The starting design is a 113-residue nanobody that sits against a largely helical face of a PRD domain-containing protein from Bacillota.

Target sequence: MTHWAYNYQKRRSCYRLSLNYALGEKSDSKDGMKYAKMIGSIVNLVRYTLNMKMDQENIHYSRFITHVKFFVERFYADKLLSDQEKMLFEQIAHLYPQAMDVAFKIKDYIKQVHSIVIPNDELTYLAVHIHRLISYQQLK

Starting nanobody: EVQLVESGGGVVQPGGSLRLSCVASRIDIEDYMMAWYRQTPGNQRDWLATILFGDDTVYADSVKGRFTVSRDNAKNTVYLQMNSLRPEDTALYYCRDYDSGYWGQGTLVTVSS

Computed backbone of the complex, before any changes:
């Protein structure tokens, strides 16, 4: 197997393996499915809201999915970012209003589906990464 | 695991300047929100500055105009340039990877006459 072919297959395998291994290879496939389902739901919400096509072969979308995974891991570990940093949140909302609007849609989805209200520090996190996607799309 | 190492702290007179460095490993800082905080004894950590993608920067009101956050992606290093230092800036300064929540060990800045 050539180095390129190995890295290509490893990248595709690592995405699915990272989801499975980040979940700790749990003995209950229900737990693995819930993590993957939440990641997928958030990514689809962002894709639909921004009218984007997300090709996982594209590094910018792959990076975004990785950061959604980090959020979902914090969510299920009960370790959500909660610095209560109002000034940072307000400045990000001012700088990236479109991205913050999408982050609020994610907040609403999570409240509806999981009955949990995520803190503003997580909205700050999501908005910054969503803005990176918006910026990439605009440069095309 | 992410590792963040702050350096550049020291003793400086009021009105002086100091540049802090935060060297990251096992992450590419270009892809992460990197921030500076400080802590005085008996208090919680205070957010100071964040550097974002495209090198957008945001600052706490208490340091705006005096402190500048920047980064060198080739060196995987985040900087905090601190000017017009005051005794109230005496603190332990921390670098943070906001995405994963990891903190560095801190570097001490003492501003005294």
């Amino acid at each position: 197997m050539t180095h390129w072919a190995y890295n290509y297959q490893k990248r595709r395998s690592c995405y699915r393996l990272s989801l499975n291994y980040a979940l700790g290879e749990k003995s209950d496939s229900k737990d693995g499915m819930k993590y993957a389902k939440m990641i997928g739901s958030i990514v689809n919400l962002v894709r639909y809201t921004l009218n984007m096509k997300m090709d996982q072969e594209n590094i910018h979308y792959s990076r975004f999915i990785t950061h959604v995974k980090f959020f979902v891991e914090r969510f299920y570990a009960d370790k959500l970012l909660s610095d209560q940093e109002k000034m940072l949140f307000e400045q990000i909302a001012h700088l990236y209003p479109q991205a913050m609007d999408v982050a609020f849609k994610i907040k609403d989805y999570i409240k509806q589906v999981h009955s949990i209200v995520i803190p503003n520090d997580e909205l700050t996190y999501l908005a910054v990464h969503i803005h990176r996607l918006i910026s990439y799309q605009q440069l095309k | 695991e992410v590792q963040l190492v702050e350096s550049g702290g020291g003793v400086v007179q009021p009105g002086g300047s100091l540049r802090l460095s935060c060297v990251a490993s096992r992450i590419d800082i270009e892809d992460y929100m990197m921030a500076w905080y400080r802590q005085t004894p008996g208090n919680q950590r205070d957010w100071l500055a964040t550097i974002l993608f495209g090198d957008d920067t945001v600052y706490a009101d208490s340091v705006k105009g005096r402190f500048t956050v920047s980064r060198d992606n080739a060196k995987n290093t985040v900087y905090l340039q601190m000017n017009s230092l005051r005794p109230e800036d005496t603190a332990l300064y921390y670098c943070r990877d906001y995405d994963s929540g990891y903190w560095g060990q801190g570097t001490l800045v003492t501003v005294s006459s």

Residues are numbered sequentially along each chain, not by an antibody scheme. All structures and changes in binding described here are computed, and none comes from a laboratory measurement.

The binder's CDR1 lies against target R63, H67 and F70 and reaches Y125, V128 and R132. CDR2 covers target Q91, I92 and Y96 and the helix bearing V128, while CDR3 stretches from target H67 and R74 to L81, D83 and L88. The framework also takes part, with binder W47 resting on target E85, M87 and L88. Each step modifies the parent sequence, meaning the best design up to that point.

## Step 1: D99S

In CDR3, D99 hydrogen-bonds to target H67 and H129, lies against Y125 and bonds to R74 through its backbone. The serine variant outperforms the starting design in silico and becomes the parent sequence. S99 keeps only the contact with target Y125. Elsewhere, binder Y98 gains contact with target T124, and binder Y37 loses a hydrogen bond to target D83. Partly burying a carboxylate here may cost more than its hydrogen bonds return.

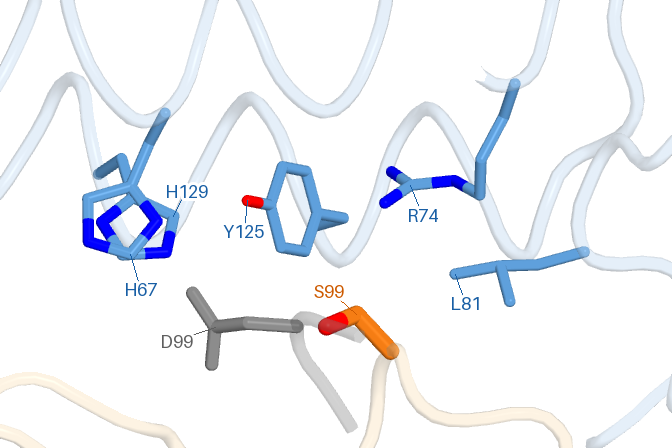
D99S with target H67, R74, L81, Y125 and H129, showing the old side chain in gray, the new one in orange and target residues in blue. These views use one predicted model apiece and draw its polar contacts as dashes; some don't hold up in repeat predictions, and the text doesn't count them.

## Step 2: D56G

This replacement removes a CDR2 side chain that hydrogen-bonds to target Y96. The variant is predicted to bind worse and is set aside. G56 makes no lasting contact with the target, and the flexibility of glycine may also loosen the loop.

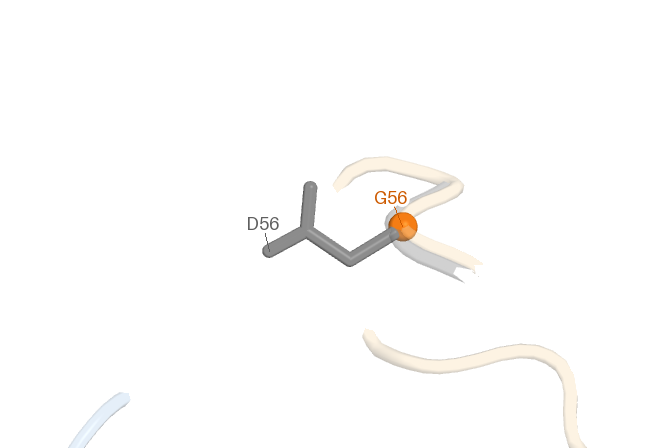
D56G, with the old binder laid onto the new pose and no target residue near enough to draw.

## Step 3: D31V

D31 of CDR1 forms salt bridges with target R63 and R132 and a backbone hydrogen bond to H67. With valine, predicted binding is essentially unchanged, so the parent sequence stays. V31 retains the backbone bond and leans on target R63, while contacts shift around binder Y32, Y37 and Y98. The salt bridges seem to offer little that these other contacts cannot supply.

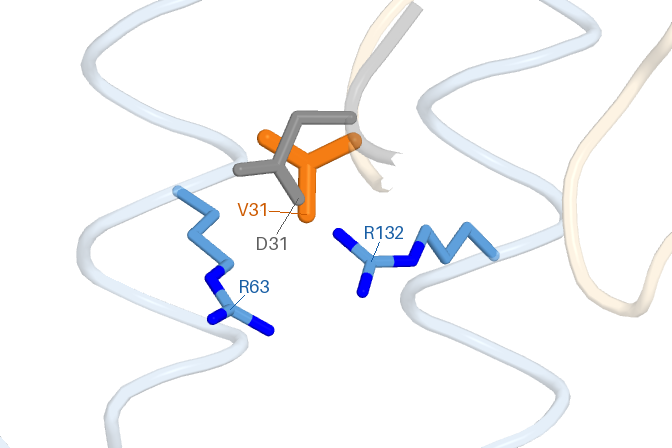
D31V beside target R63 and R132.

## Step 4: Y59F

Binder Y59, in CDR2, hydrogen-bonds to target Q91 through its backbone. Removing its hydroxyl is computed to be neutral, and the replacement is not kept. F59 makes the same bond, as expected for an interaction that does not use the side chain.

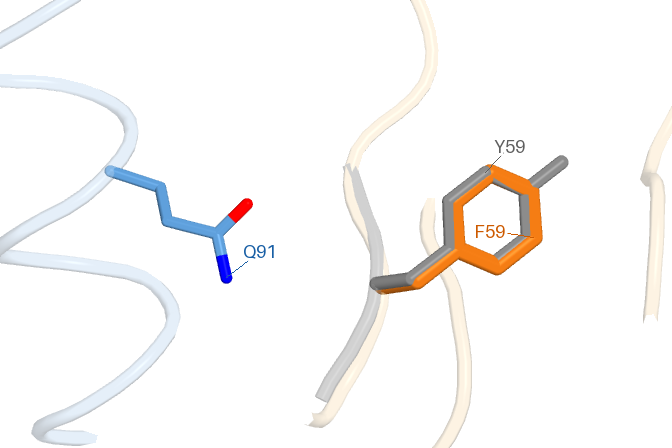
Y59F beside target Q91.

## Step 5: F53P

The ring of F53, in CDR2, rests against target V128, H129 and R132. The proline variant is predicted to bind more tightly and is carried forward. P53 touches only target V128. Binder D31 loses its salt bridge to target R132 but adds a hydrogen bond to H67, and binder Y98 adds one to target D121. The reduced packing does not explain the gain; proline may hold the loop in a suitable shape.

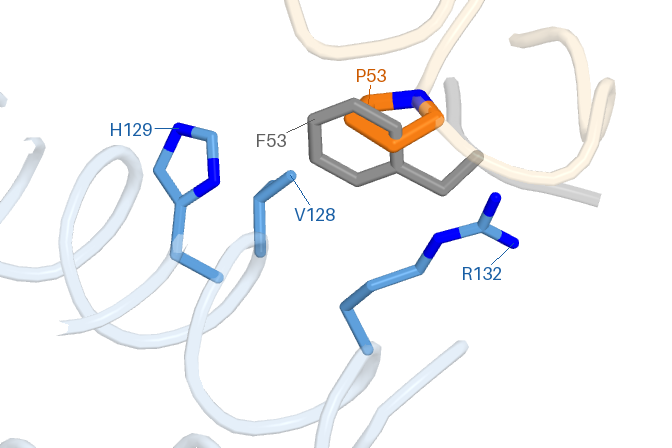
F53P with target V128, H129 and R132, the old binder laid onto the new pose.

## Step 6: I27L+D28E+Y32L+V58L

In CDR1, I27 has no stable contact, D28 grazes target R63, and Y32 lies against target H67. V58 of CDR2 meets target Q91. The combination performs about as well as the parent sequence in silico and is not adopted. L58 reaches target I92 and L95, but L32 only brushes target H67, and L27 and E28 have no steady partner. Among other shifts, binder D31 regains its salt bridge to target R132 and binder D56 lets go of target Y96. Gains and losses may cancel.

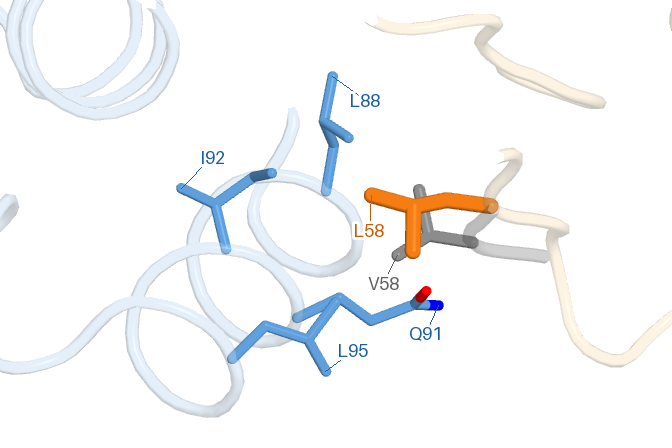
V58L among target L88, Q91, I92 and L95.

## Step 7: D31N+D56V+S100H+G101D

Binder D31 contacts target R63 and H67, and binder D56 lies against target L95 and Y96, hydrogen-bonding to the latter. S100 and G101 of CDR3 make no steady contact. The variant is predicted to bind better, and all four replacements enter the parent sequence.

N31 hydrogen-bonds to target R63 and R132, while V56 only skims target L95 and Y96. H100 now meets target F70, and D101 meets target L81. Binder S99 gains contacts with target H67 and F70, and binder Y98 trades target D121 and T124 for a backbone bond to R74. The broader CDR3 contact is a plausible cause, though no single replacement can be credited.

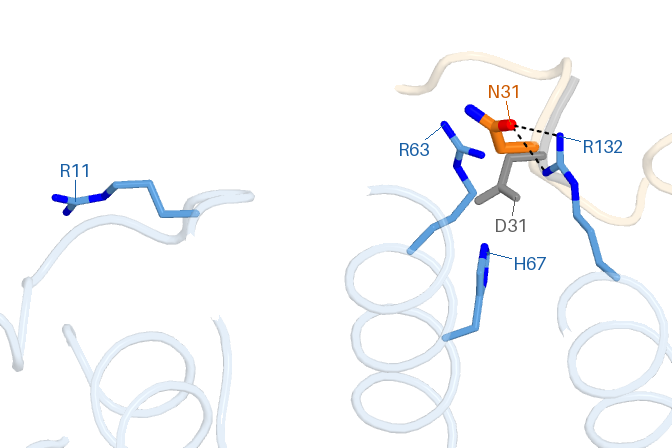
D31N with target R11, R63, H67 and R132.

## Step 8: Y59Q

Glutamine replaces the aromatic ring of binder Y59, whose backbone bonds to target Q91. By the model, the variant is about as likely to bind as before, and tyrosine stays. The bond persists with Q59, again suggesting that the side chain matters little.

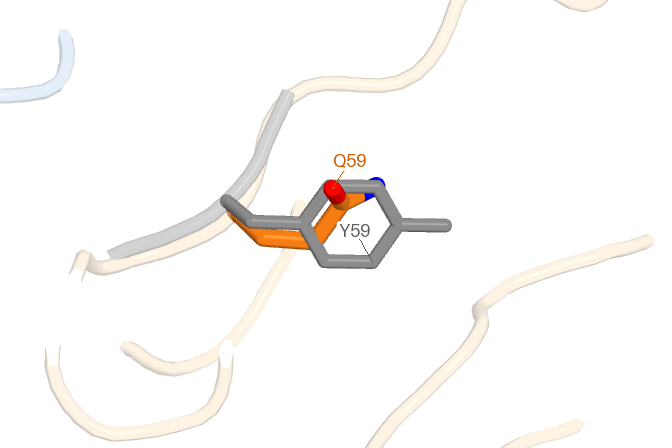
Y59Q, with no target residue close enough to be drawn.

## Step 9: M33Q+L52R+R96N+S99Y

Binder M33 and L52 together cover target I92, Y96, Y125 and V128. Binder R96 forms a salt bridge with target D83, and binder S99 contacts target H67, F70, R74 and Y125. The combination is computed to be highly unfavorable and is dropped. The model cannot place this variant reliably, so its contacts are unknown. Polar groups on a hydrophobic patch, removal of the charge at 96 and crowding at 99 could each contribute.

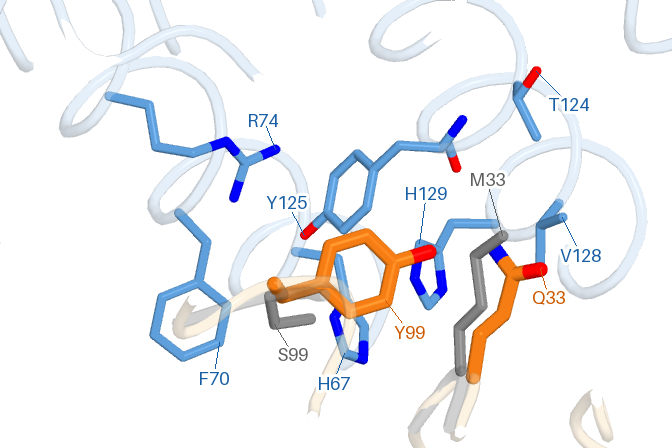
S99Y and M33Q, laid onto the earlier design's pose, with target H67, F70, R74, T124, Y125, V128 and H129.

## Step 10: Y32M+Y59L+S99P+H100L

Binder Y32, S99 and H100 cluster around target H67 and F70, with the serine hydrogen-bonding to target H67 and Y125. Binder Y59 holds its backbone bond to target Q91. The variant is predicted to bind far more weakly and is discarded. M32 has no steady contact, and P99 packs in place without the serine hydroxyl's bonds, while L59 and L100 keep their predecessors' contacts. Backbone bonds from binder N31 to target H67 and from binder Y98 to target R74 disappear. Loss of the ring at 32 or the constraint of proline may unsettle both loops.

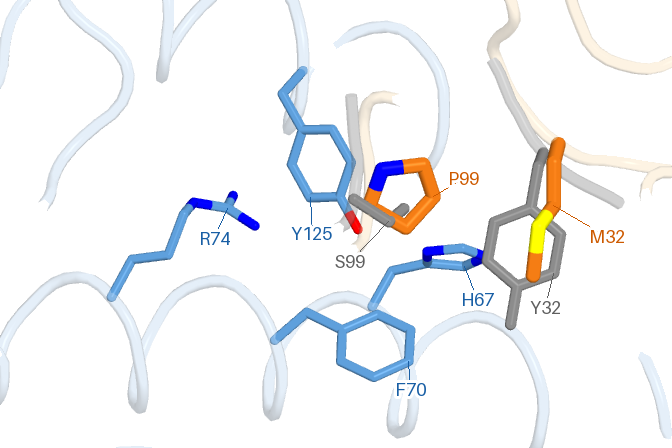
S99P and Y32M with target H67, F70, R74 and Y125, the old binder laid onto the new pose.

## Step 11: M33Y

M33 of CDR1 nestles against target Y125 and V128. Tyrosine underperforms by a wide margin in silico, so methionine remains. Y33 touches the same residues and only small shifts occur elsewhere, such as target E85 passing from binder W47 to Y37. These contacts do not explain so large a loss. The site may suit a flexible, nonpolar chain better than a rigid ring with a hydroxyl.

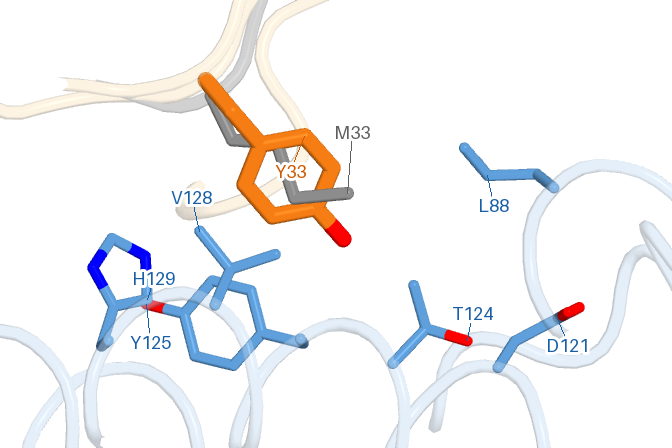
M33Y among target L88, D121, T124, Y125, V128 and H129.

## Step 12: N31R+L52N+Y59V+D101E

Binder N31 bonds to target R63, H67 and R132, and binder L52 sits among target I92, Y96 and V128. Binder Y59 and D101 contact target Q91 and L81, respectively. By the model, this variant is much less likely to bind, and it is not kept. No dependable pose emerges. R31 would bring positive charge toward the target's arginines, and N52 would put an amide on a hydrophobic surface, but the effects cannot be separated.

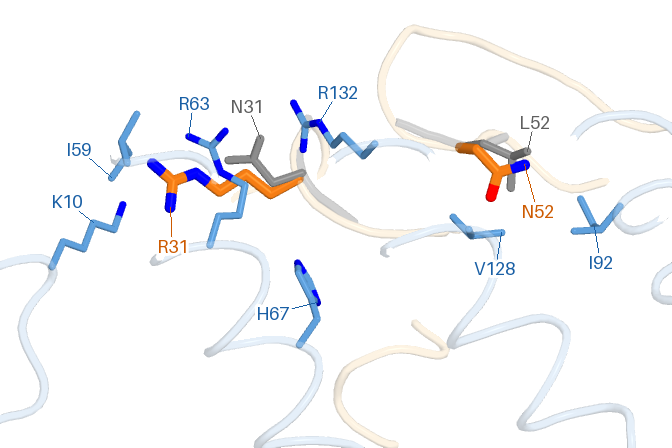
N31R and L52N, laid onto the earlier design's pose, with target K10, I59, R63, H67, I92, V128 and R132.

## Step 13: S99A

Binder S99 hydrogen-bonds to target H67 and Y125, touches F70 and bonds to R74 through its backbone. Alanine leaves predicted binding about level, and serine is retained. A99 lies against target F70 and Y125 and keeps the backbone bond. The hydroxyl therefore looks dispensable, which suggests that the gain in step 1 comes from exchanging aspartate for a small, uncharged residue.

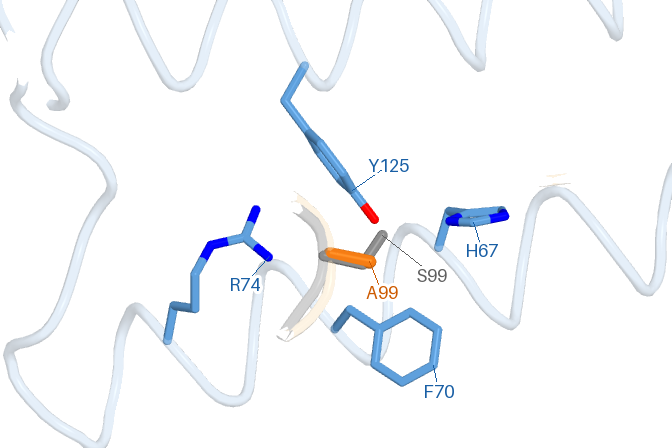
S99A with target H67, F70, R74 and Y125, the old binder laid onto the new pose.

## Step 14: N31S+V58A+R96H+S99G

The binder side chains replaced here link N31 to target R63 and R132, V58 to target Q91, R96 to target D83, and S99 to target H67, F70 and Y125. Together the replacements are computed to be unfavorable, and the parent sequence stands. S31 and G99 keep only their backbone bonds, A58 makes marginal contact, and H96 forms no salt bridge. Binder T50 picks up target L88, which apparently does not offset the combined losses.

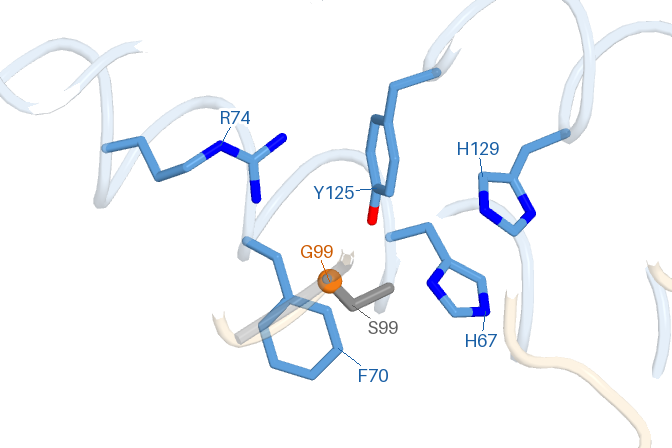
S99G with target H67, F70, R74, Y125 and H129.

## Step 15: Y98N

Y98 of CDR3 makes a backbone hydrogen bond to target R74. The asparagine variant is predicted to bind more weakly and is set aside. N98 lacks that bond and has only glancing contact with target R74 and L81. The tyrosine ring may help to position the backbone.

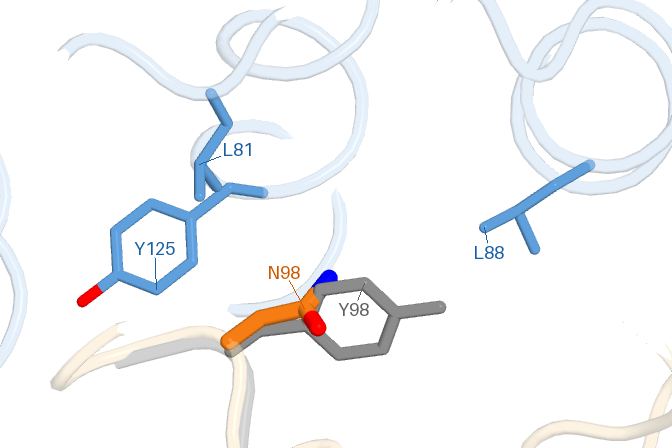
Y98N near target L81, L88 and Y125.

## Step 16: Y98A

The same binder tyrosine, bonded through its backbone to target R74, now becomes alanine. This variant is predicted to bind far worse, so Y98 stays. A98 likewise loses the bond and only grazes target R74 and L81. The contacts do not distinguish it from asparagine, but the trend fits a need for bulk to support CDR3.

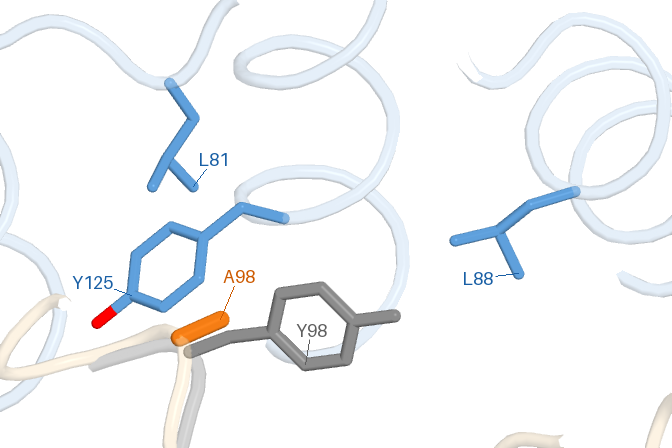
Y98A near target L81, L88 and Y125.

## What the target asks of a binder

The best design is the one from step 7, which carries D31N+F53P+D56V+D99S+S100H+G101D and far outperforms the starting design in silico.

Final sequence: EVQLVESGGGVVQPGGSLRLSCVASRIDIENYMMAWYRQTPGNQRDWLATILPGDVTVYADSVKGRFTVSRDNAKNTVYLQMNSLRPEDTALYYCRDYSHDYWGQGTLVTVSS

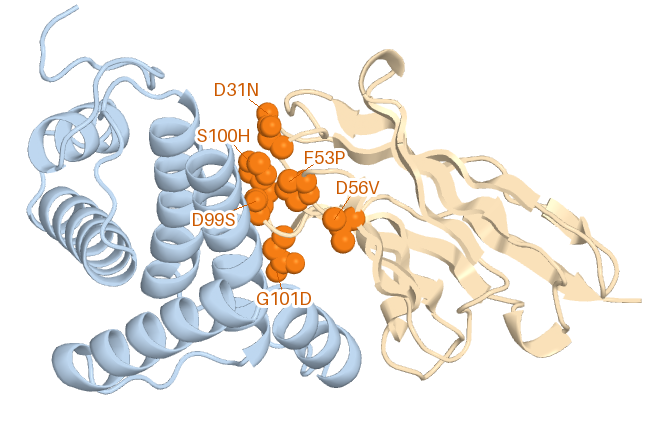
The whole final complex, with the target in pale blue, the binder in pale orange and side chains that differ from the start as orange spheres.

The predictions favor a hydrophobic center in which binder M33, L52 and P53 cover target I92, Y96, Y125 and V128. Single replacements support methionine over tyrosine at 33 and proline over phenylalanine at 53. In CDR3 they favor tyrosine at 98 and a small, neutral serine or alanine at 99, with both backbones bonded to target R74.

The evidence for binder L52, for Y32 and H100 against target F70, for binder D101 against target L81 and for the salt bridge from binder R96 to target D83 comes only from combined replacements. Binder W47 keeps its place on target E85, M87 and L88 but is untested. Position 31 does not appear to need a negative charge, and position 59, which acts through its backbone, accepts phenylalanine or glutamine.

The predictions argue against tyrosine at 33, glycine at 56, a small side chain at 98 and aspartate at 99. With less certainty, they also disfavor polar or charged residues at 52, arginine at 31, and tyrosine or proline at 99.